The binder covered a patch of Pontibacter phosphoribosylpyrophosphate synthetase where a helix near the start of the chain met several strands, nearby loops and a second helix bearing tyrosines. This surface offered both hydrophobic side chains and hydrogen-bonding groups.

The target sequence was: MPSYSTLQEAIAALREQGFTHTFIIQNKQIFCPDREQTINPEQLTLLERHPIADPQLGQRELYGFRTHDGALALMTNTYAEYEPEVFENIFSRCVHHTTRRA

The starting binder, a nanobody of 124 residues, was: QVQLQESGGGLVQAGGSLKLSCTASGLTLNDYSMGWFRQIARKKREFVASIYVSGGSTNYLDSVKGRFIISRDDAKNTLYLQMNSLKPEDTAVYYCAAALFGLANELYEPPEYWGQGTQVTVSS

Structure prediction before any mutation:
């Protein structure tokens, strides 16, 4: 399992693997700015999860998701530092509905 | 190591203009959402303007819409804020910021990377 020393390295690596879309949390929902779409977390598949001990940013996680229509997108856990309960509610809906393993 | 360096601040009369610059090292601006924030003494840092990584969508604080223009020059790895029709209430320390994913328009969460700030003072 690859280990990344910075969040930037992890993002660059996954971008190169085709994770070209971006998810943020806005208005307590997942939003994809580059598609101008609100994303239903229950339609996502979590493909990648990378903990990173970033020397400048501290502890972070990077997630790679696949959408129902096949797009690959990245999200970090930055929002959890400000609204941990909102983030956990959203994130649990991403992982409880789909997994890459049965 | 990511670093953001602001320049172009200074003293200007009300109604005047300034152009702020932010040069980045350790990151490529085109890979980030970029923003300007400002801090008036003893107040929370507030959002001013952002430009999104893909497509170049922009957002502005309502009180600066039509007066401030955010832009970036990817070849120079530099973010700009053109500030026109300046008012005394625009007096603040202005910070450049880079967000890996966020649009910093209405959120309490800060971007990941910040500059040191540049003072803008608008006299009546």
């Amino acid at each position: 399992m690859p280990s990344y020393s910075t969040l930037q390295e992890a993002i660059a690596a996954l971008r190169e693997q085709g994770f070209t879309h971006t998810f943020i949390i806005q208005n307590k929902q997942i939003f994809c700015p580059d598609r101008e779409q609100t994303i239903n977390p229950e339609q996502l598949t979590l493909l990648e999860r990378h903990p990173i001990a970033d020397p400048q940013l501290g502890q972070r996680e990077l997630y790679g998701f696949r959408t129902h229509d096949g797009a690959l997108a990245l999200m970090t856990n930055t929002y959890a530092e400000y609204e941990p309960e909102v983030f956990e509610n959203i994130f649990s809906r991403c992982v409880h509905h789909t997994t890459r393993r049965a | 190591q990511v670093q953001l360096q602001e320049s172009g601040g200074g003293l200007v009369q009300a109604g005047g203009s300034l152009k702020l610059s932010c040069t980045a090292s350790g990151l490529t601006l085109n890979d980030y959402s970029m923003g300007w924030f400002r801090q008036i003494a003893r107040k929370k840092r507030e959002f001013v303007a952002s430009i999104y990584v893909s497509g170049g969508s922009t957002n502005y604080l309502d009180s600066v819409k039509g007066r401030f223009i955010i832009s970036r020059d990817d070849a120079k790895n530099t973010l700009y804020l053109q500030m026109n029709s300046l008012k005394p209430e625009d007096t603040a320390v202005y910070y450049c910021a880079a967000a890996l994913f966020g649009l910093a328009n209405e959120l309490y969460e800060p971007p990941e990377y910040w500059g040191q700030g540049t003072q803008v003072t608008v006299s009546s």

Numbering is sequential along each chain and follows no antibody scheme. All structures and outcomes here were predicted by computer, and none was checked by experiment.

Most starting contacts came from CDR3, the nanobody's third binding loop, with others from CDR1, CDR2 and the framework. Each candidate was made from the best design so far, called the template, and compared with it.

Under L100G, predicted binding to the target was far worse. In the template, L100 of CDR3 rested against L7 and I11 on the target's first helix. With glycine, the binder could not be placed reliably, probably because removing the side chain took away a hydrophobic anchor and made the loop more flexible.

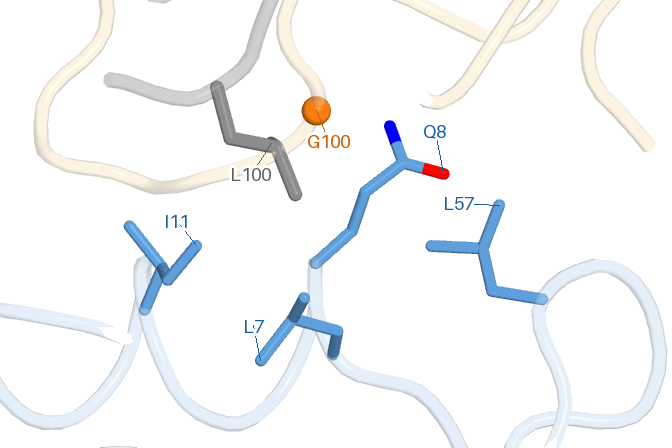
L100G overlaid on the template's pose, with the old residue in gray, the new in orange, and target L7, Q8, I11 and L57 in blue. The close-ups each come from a single predicted structure, whose polar contacts are dashed; some don't hold up in repeat predictions, and the text doesn't count them.

In the L100E candidate, modeled recognition of the target was much poorer than in the template. Again no dependable pose emerged. Glutamate has roughly the bulk of leucine, but its charge is presumably costly to bury beside target L7 and I11.

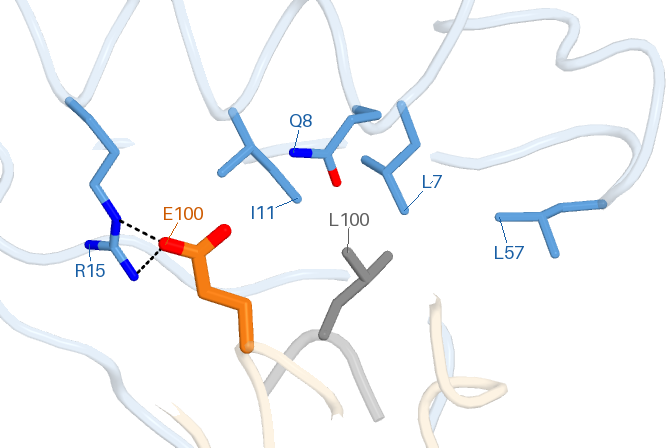
L100E with target L7, Q8, I11, R15 and L57.

Introducing F101L brought an improvement in predicted binding, and this candidate became the template. The CDR3 phenylalanine had touched target I11, T22, L62, L74, M75 and T76, a largely hydrophobic site between helix and strands. Leucine gave up T22 and L62, while binder L100 gained contact with target Q8 and binder E106 with target Q26. The smaller side chain may have let the whole loop settle more comfortably.

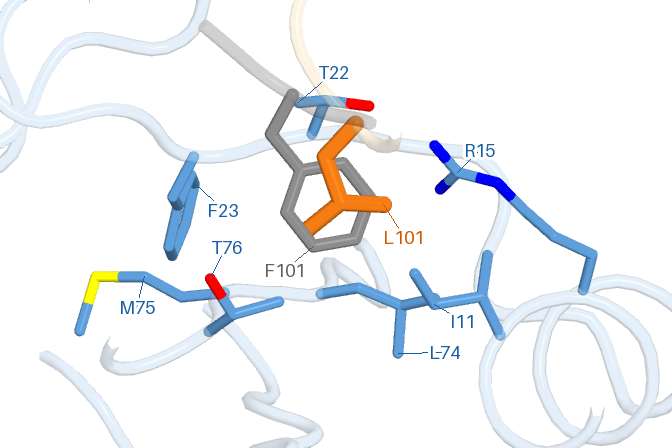
F101L among target I11, T22, L74, M75 and T76.

For computed binding, Y108F+P111I was detrimental. In CDR3, Y108 had only grazed target Y79, and P111 target T78. The new phenylalanine leaned on target Y82, the isoleucine found no lasting partner, and binder L100 lost target Q8. Removing either the hydroxyl or the rigid proline could have been responsible.

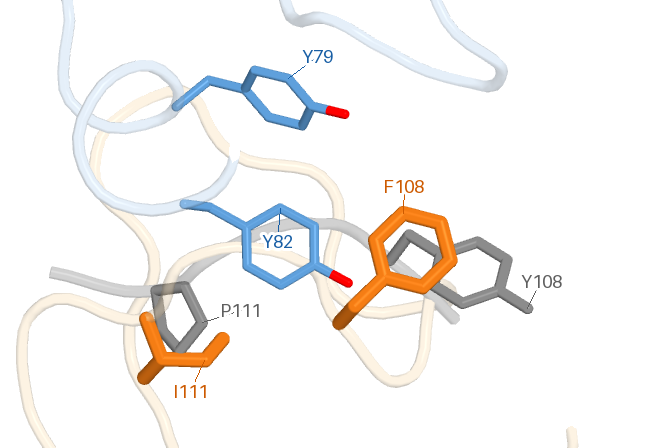
Y108F+P111I near target Y79 and Y82.

The modeling suggested that L100R greatly loosened binding relative to the template. Leucine's contacts with target L7, Q8 and I11 gave way to an uncertain placement of the binder. Taken with glycine and glutamate, arginine implied that this position needed nonpolar bulk, for which neither charge could substitute.

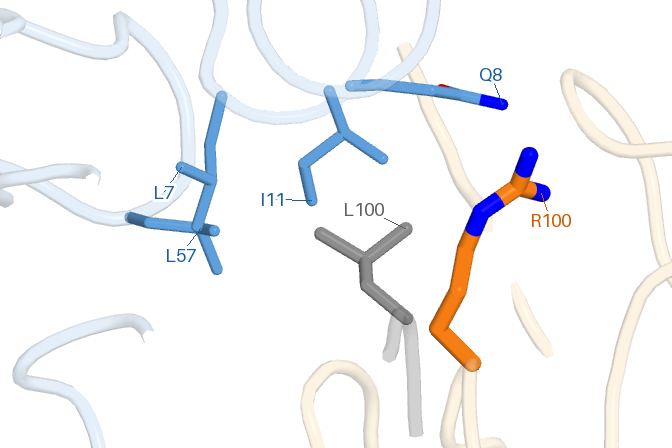
L100R overlaid on the template's pose, beside target L7, Q8, I11 and L57.

Against the target, E112Y+Y113K was predicted to perform far worse than the template. In CDR3, E112 had lain against target L57 and T78 and hydrogen-bonded to T78, while Y113 covered target Q56 and L57. The new tyrosine bonded to target Q8 instead, and the lysine scarcely reached Q56. The binder shifted, losing among other contacts the backbone hydrogen bond between its V2 and target Q56. Neither mutation could be blamed alone.

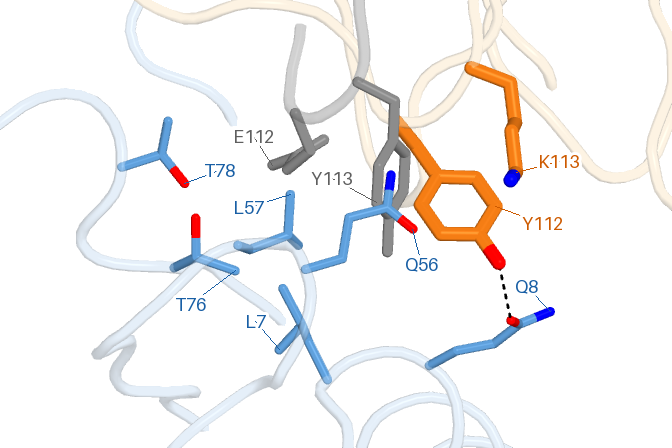
E112Y+Y113K with target Q8, Q56, L57 and T78.

Under E106D, expected binding was essentially unaffected, so the template stayed. This CDR3 position traded contact with target Q26 for a hydrogen bond to the backbone of target N27, apparently an exchange of little consequence.

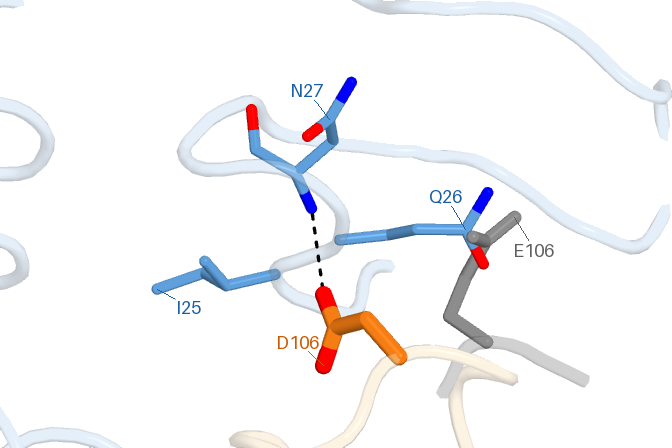
E106D beside target I25, Q26 and N27, with the template overlaid on the new pose.

In the E112V candidate, predicted recognition fell far below that of the template. No trustworthy pose was found. Valine is short, branched and nonpolar, and its side chain could not replace glutamate's hydrogen bond to target T78, a plausible reason for the loss.

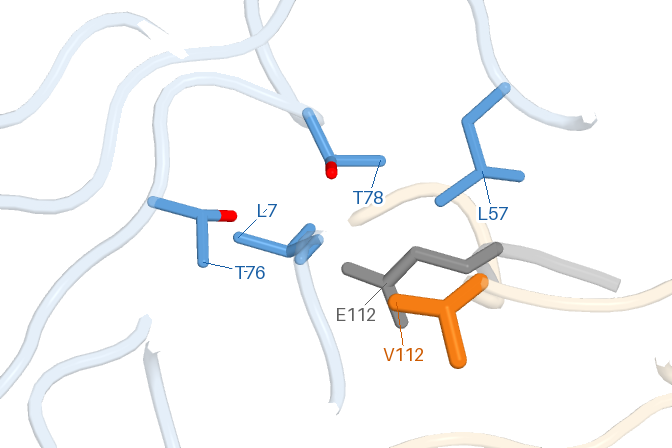
E112V overlaid on the template's pose, near target L7, L57, T76 and T78.

Introducing E112Q gave a decline in modeled binding. Glutamine still touched target L57 and hydrogen-bonded to T78, but no longer packed against T78, and binder P110 lost target Y79. Since glutamine is close to glutamate in shape but neutral, the result hinted that the carboxylate itself mattered, although no salt bridge was seen.

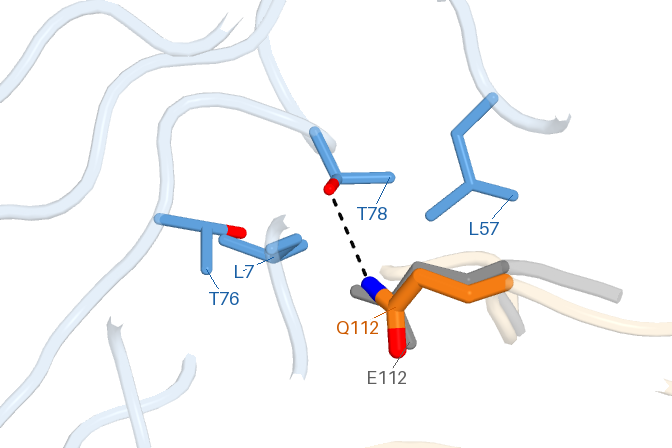
E112Q with target L7, L57, T76 and T78.

For predicted binding, E106P was about neutral, and it was not kept. Proline lost glutamate's contact with target Q26 and made no stable replacement. As with aspartate, the inference was that position 106 contributed little.

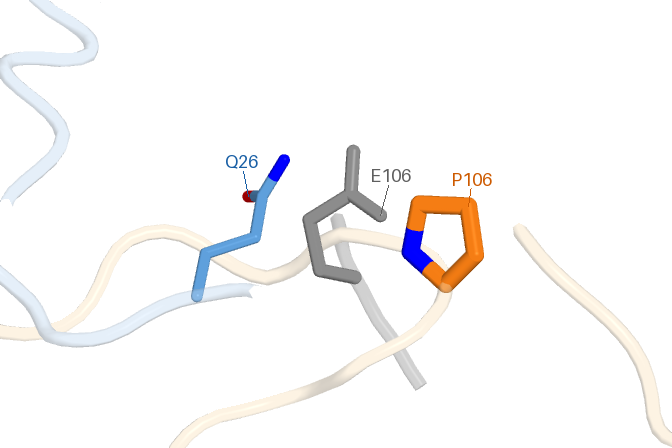
E106P and target Q26.

The modeled complex suggested that P110N loosened binding. The CDR3 proline had nestled against target Y79 and Y82, whereas asparagine kept only Y82, and binder L100 lost target Q8. Proline rings pack well on aromatic faces and also restrain a loop, and asparagine probably did neither job as well.

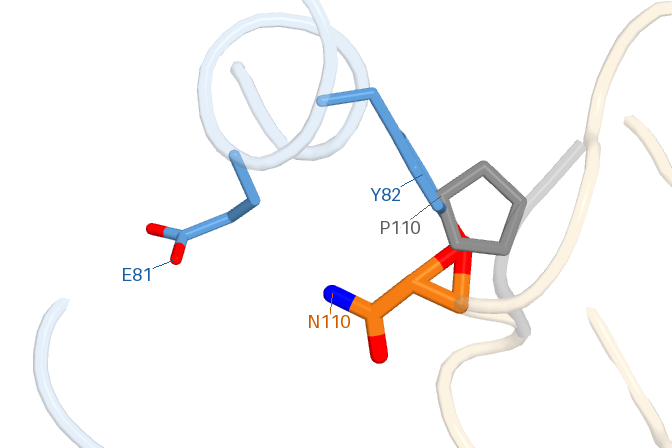
P110N near target E81 and Y82, with the template overlaid on the new pose.

Against the target, G26N+E109I performed better than the template in the predictions, and both mutations were carried forward. Position 26 in CDR1 only brushed target Q8 before and after. In CDR3, E109 had made glancing contact with target I24 and I25, whereas isoleucine packed against target Y79. A hydrophobic side chain on an aromatic ring was a likely explanation, but the pair did not separate the two effects.

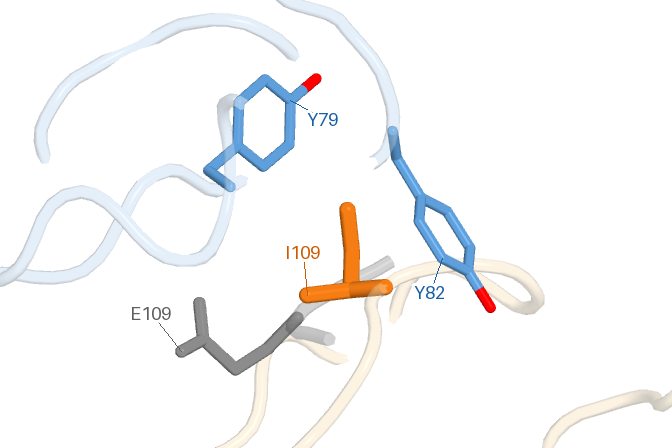
E109I beside target Y79 and Y82, with the previous template overlaid on the new pose.

Under E112D, computed binding was better, giving a new template. Aspartate kept the contact with target L57 and the hydrogen bond to T78, though it gave up packing on L7 and T78. Meanwhile, N26 and T28 of the binder's CDR1 gained hydrogen bonds to target Q8. Retaining the carboxylate on a shorter side chain may have allowed the binder to seat differently against the helix.

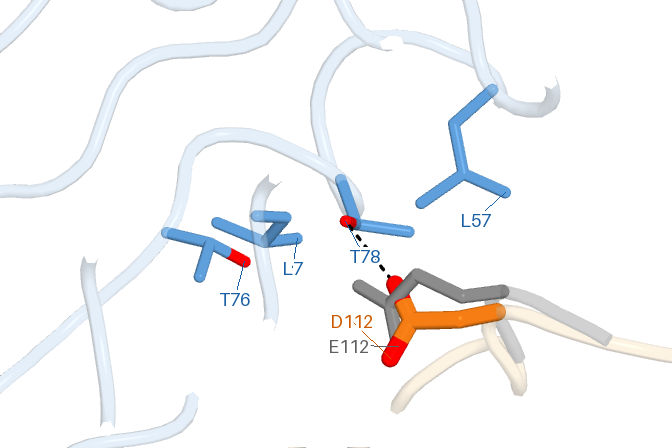
E112D with target L7, L57, T76 and T78.

In the Y52H+Y113G candidate, predicted recognition was much poorer than in the template. Neither tyrosine nor histidine at CDR2 position 52 held a persistent contact, while glycine at 113 removed the ring that had lain on target Q56 and L57. The binder moved, breaking backbone hydrogen bonds from its V2 to target Q56 and from its N26 and T28 to target Q8. The missing ring was the visible change, but either mutation could have contributed.

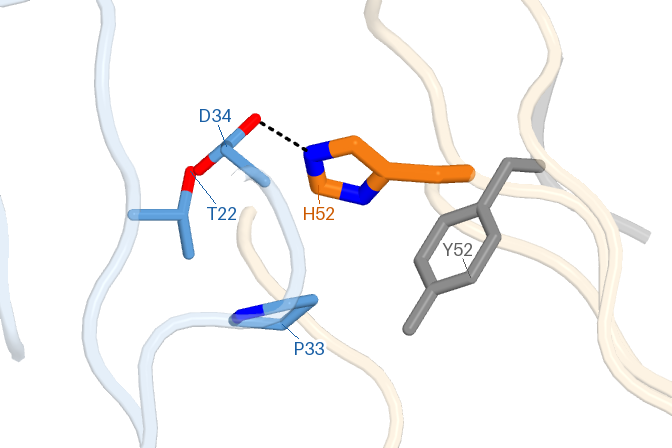
Y52H near target T22, P33 and D34.

Introducing T28E+L101D led to a decline in expected binding. Glutamate lost the hydrogen bonds that T28 had made to target Q8. Aspartate gave up leucine's hydrophobic site and only skimmed target I24, T76, T78 and Y79. The pose changed, with binder D31 and Y32 gaining contacts on the first helix as N26 and L29 lost theirs. Both the broken bonds and a charge at a nonpolar site were plausible causes.

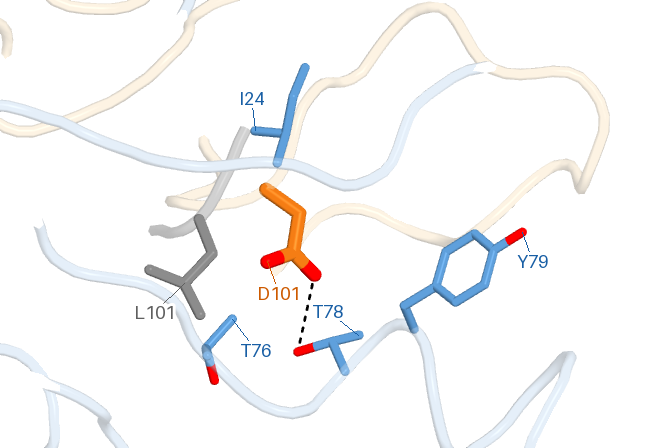
L101D with target I24, T76, T78 and Y79, with the template overlaid on the new pose.

For modeled binding, L103I was roughly neutral, and the template was retained. Neither side chain at this CDR3 position stayed in contact with the target, consistent with the lack of effect.

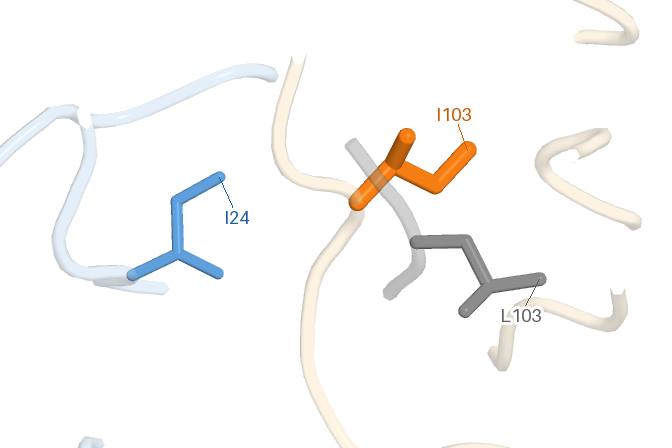
L103I and target I24.

The modeled complex suggested that Y52N greatly loosened binding. Neither residue made a lasting target contact, so local contacts did not explain the result. Farther away, binder N26 and T28 lost their hydrogen bonds to target Q8, while binder Y32 gained one. Y52 may have supported the binding loops indirectly, which also left open a role for Y52H in the earlier pair.

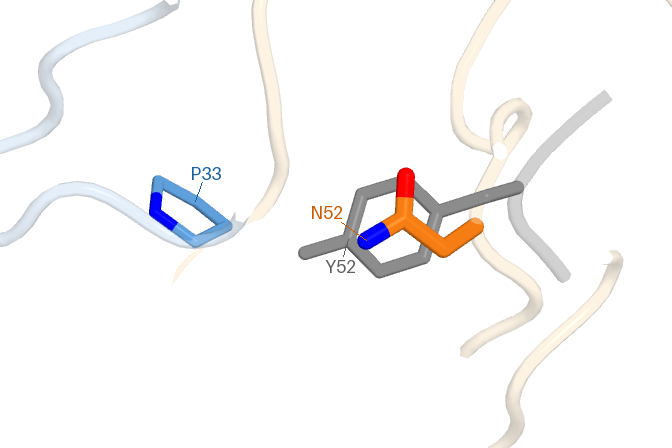
Y52N and target P33.

Against the target, N26G was predicted to perform better than the template, and it was adopted. The restored glycine kept the hydrogen bond to target Q8, which came from the backbone and needed no side chain, and framework W114 gained one to target Y82. Glycine may have eased the turn in CDR1. The result also pointed to E109I as the useful half of G26N+E109I, though the template had changed in between.

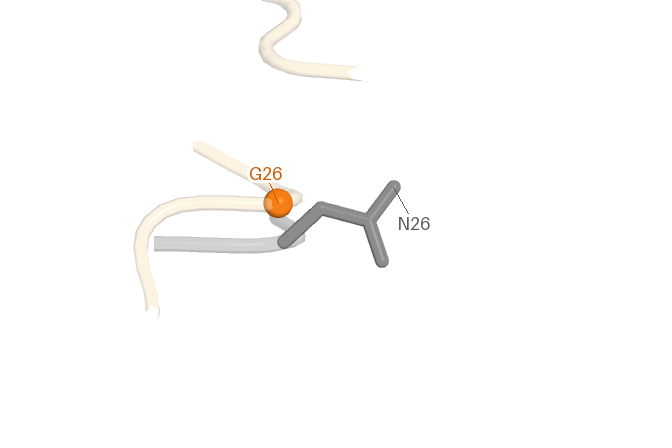
N26G, with no target residue near enough to be drawn.

Under L103I, now made on this template, predicted binding was worse. Leucine had lightly touched target I24 and P33, isoleucine grazed only I24, and binder P111 lost a backbone hydrogen bond to target Y82. Because the same mutation had been neutral before, any cost of branching near the backbone seemed to depend on the surrounding design.

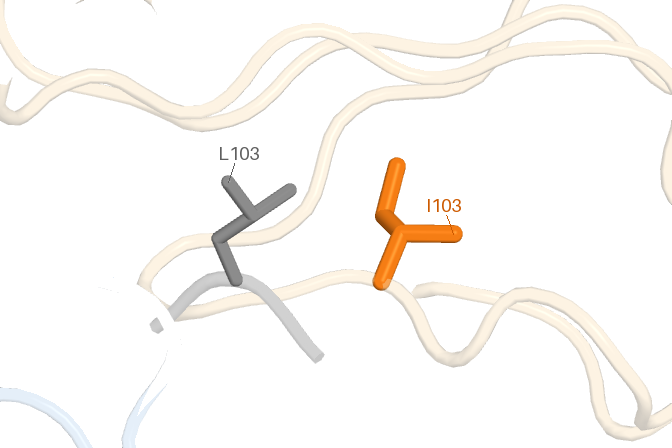
L103I with the template overlaid on the new pose and no target residue near enough to be drawn.

The best design overall was the one obtained with N26G. It differed from the start by F101L+E109I+E112D and was predicted to bind far better, with a confidently modeled interface.

Its sequence was: QVQLQESGGGLVQAGGSLKLSCTASGLTLNDYSMGWFRQIARKKREFVASIYVSGGSTNYLDSVKGRFIISRDDAKNTLYLQMNSLKPEDTAVYYCAAALLGLANELYIPPDYWGQGTQVTVSS

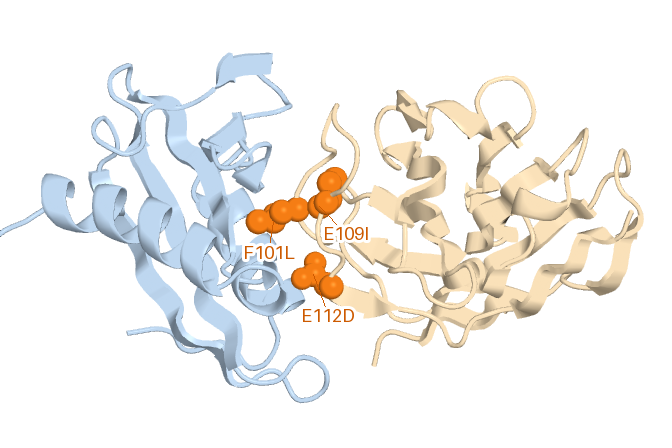
The final complex, with the target in pale blue, the binder in pale orange and the side chains of F101L+E109I+E112D as orange spheres.

For this target, the predictions favored a hydrophobic center in CDR3, with L100 against target L7, Q8 and I11, and L101 between target I11, T22 and the L74 to T76 strand. At binder position 112 they favored a short acid bonded to target T78, with aspartate ahead of glutamate and both ahead of glutamine and valine. Beside it, binder Y113 supplied a ring for target Q56 and L57, although it was never mutated alone. The target's Y79 and Y82 suited proline at 110, and isoleucine at 109 probably helped, even though its contact did not persist in the final model.

Around this center, hydrogen bonds tied binder G26 and T28 to target Q8, V2 to target Q56, and P111 and W114 to target Y82, while position 106 tolerated change. The predictions argued against glycine or a charge at 100, against losing the acid at 112 or the proline at 110, and, less directly, against a charge at 101. They also favored keeping G26, Y52 and L103, which seemed to matter despite little or no side-chain contact with the target.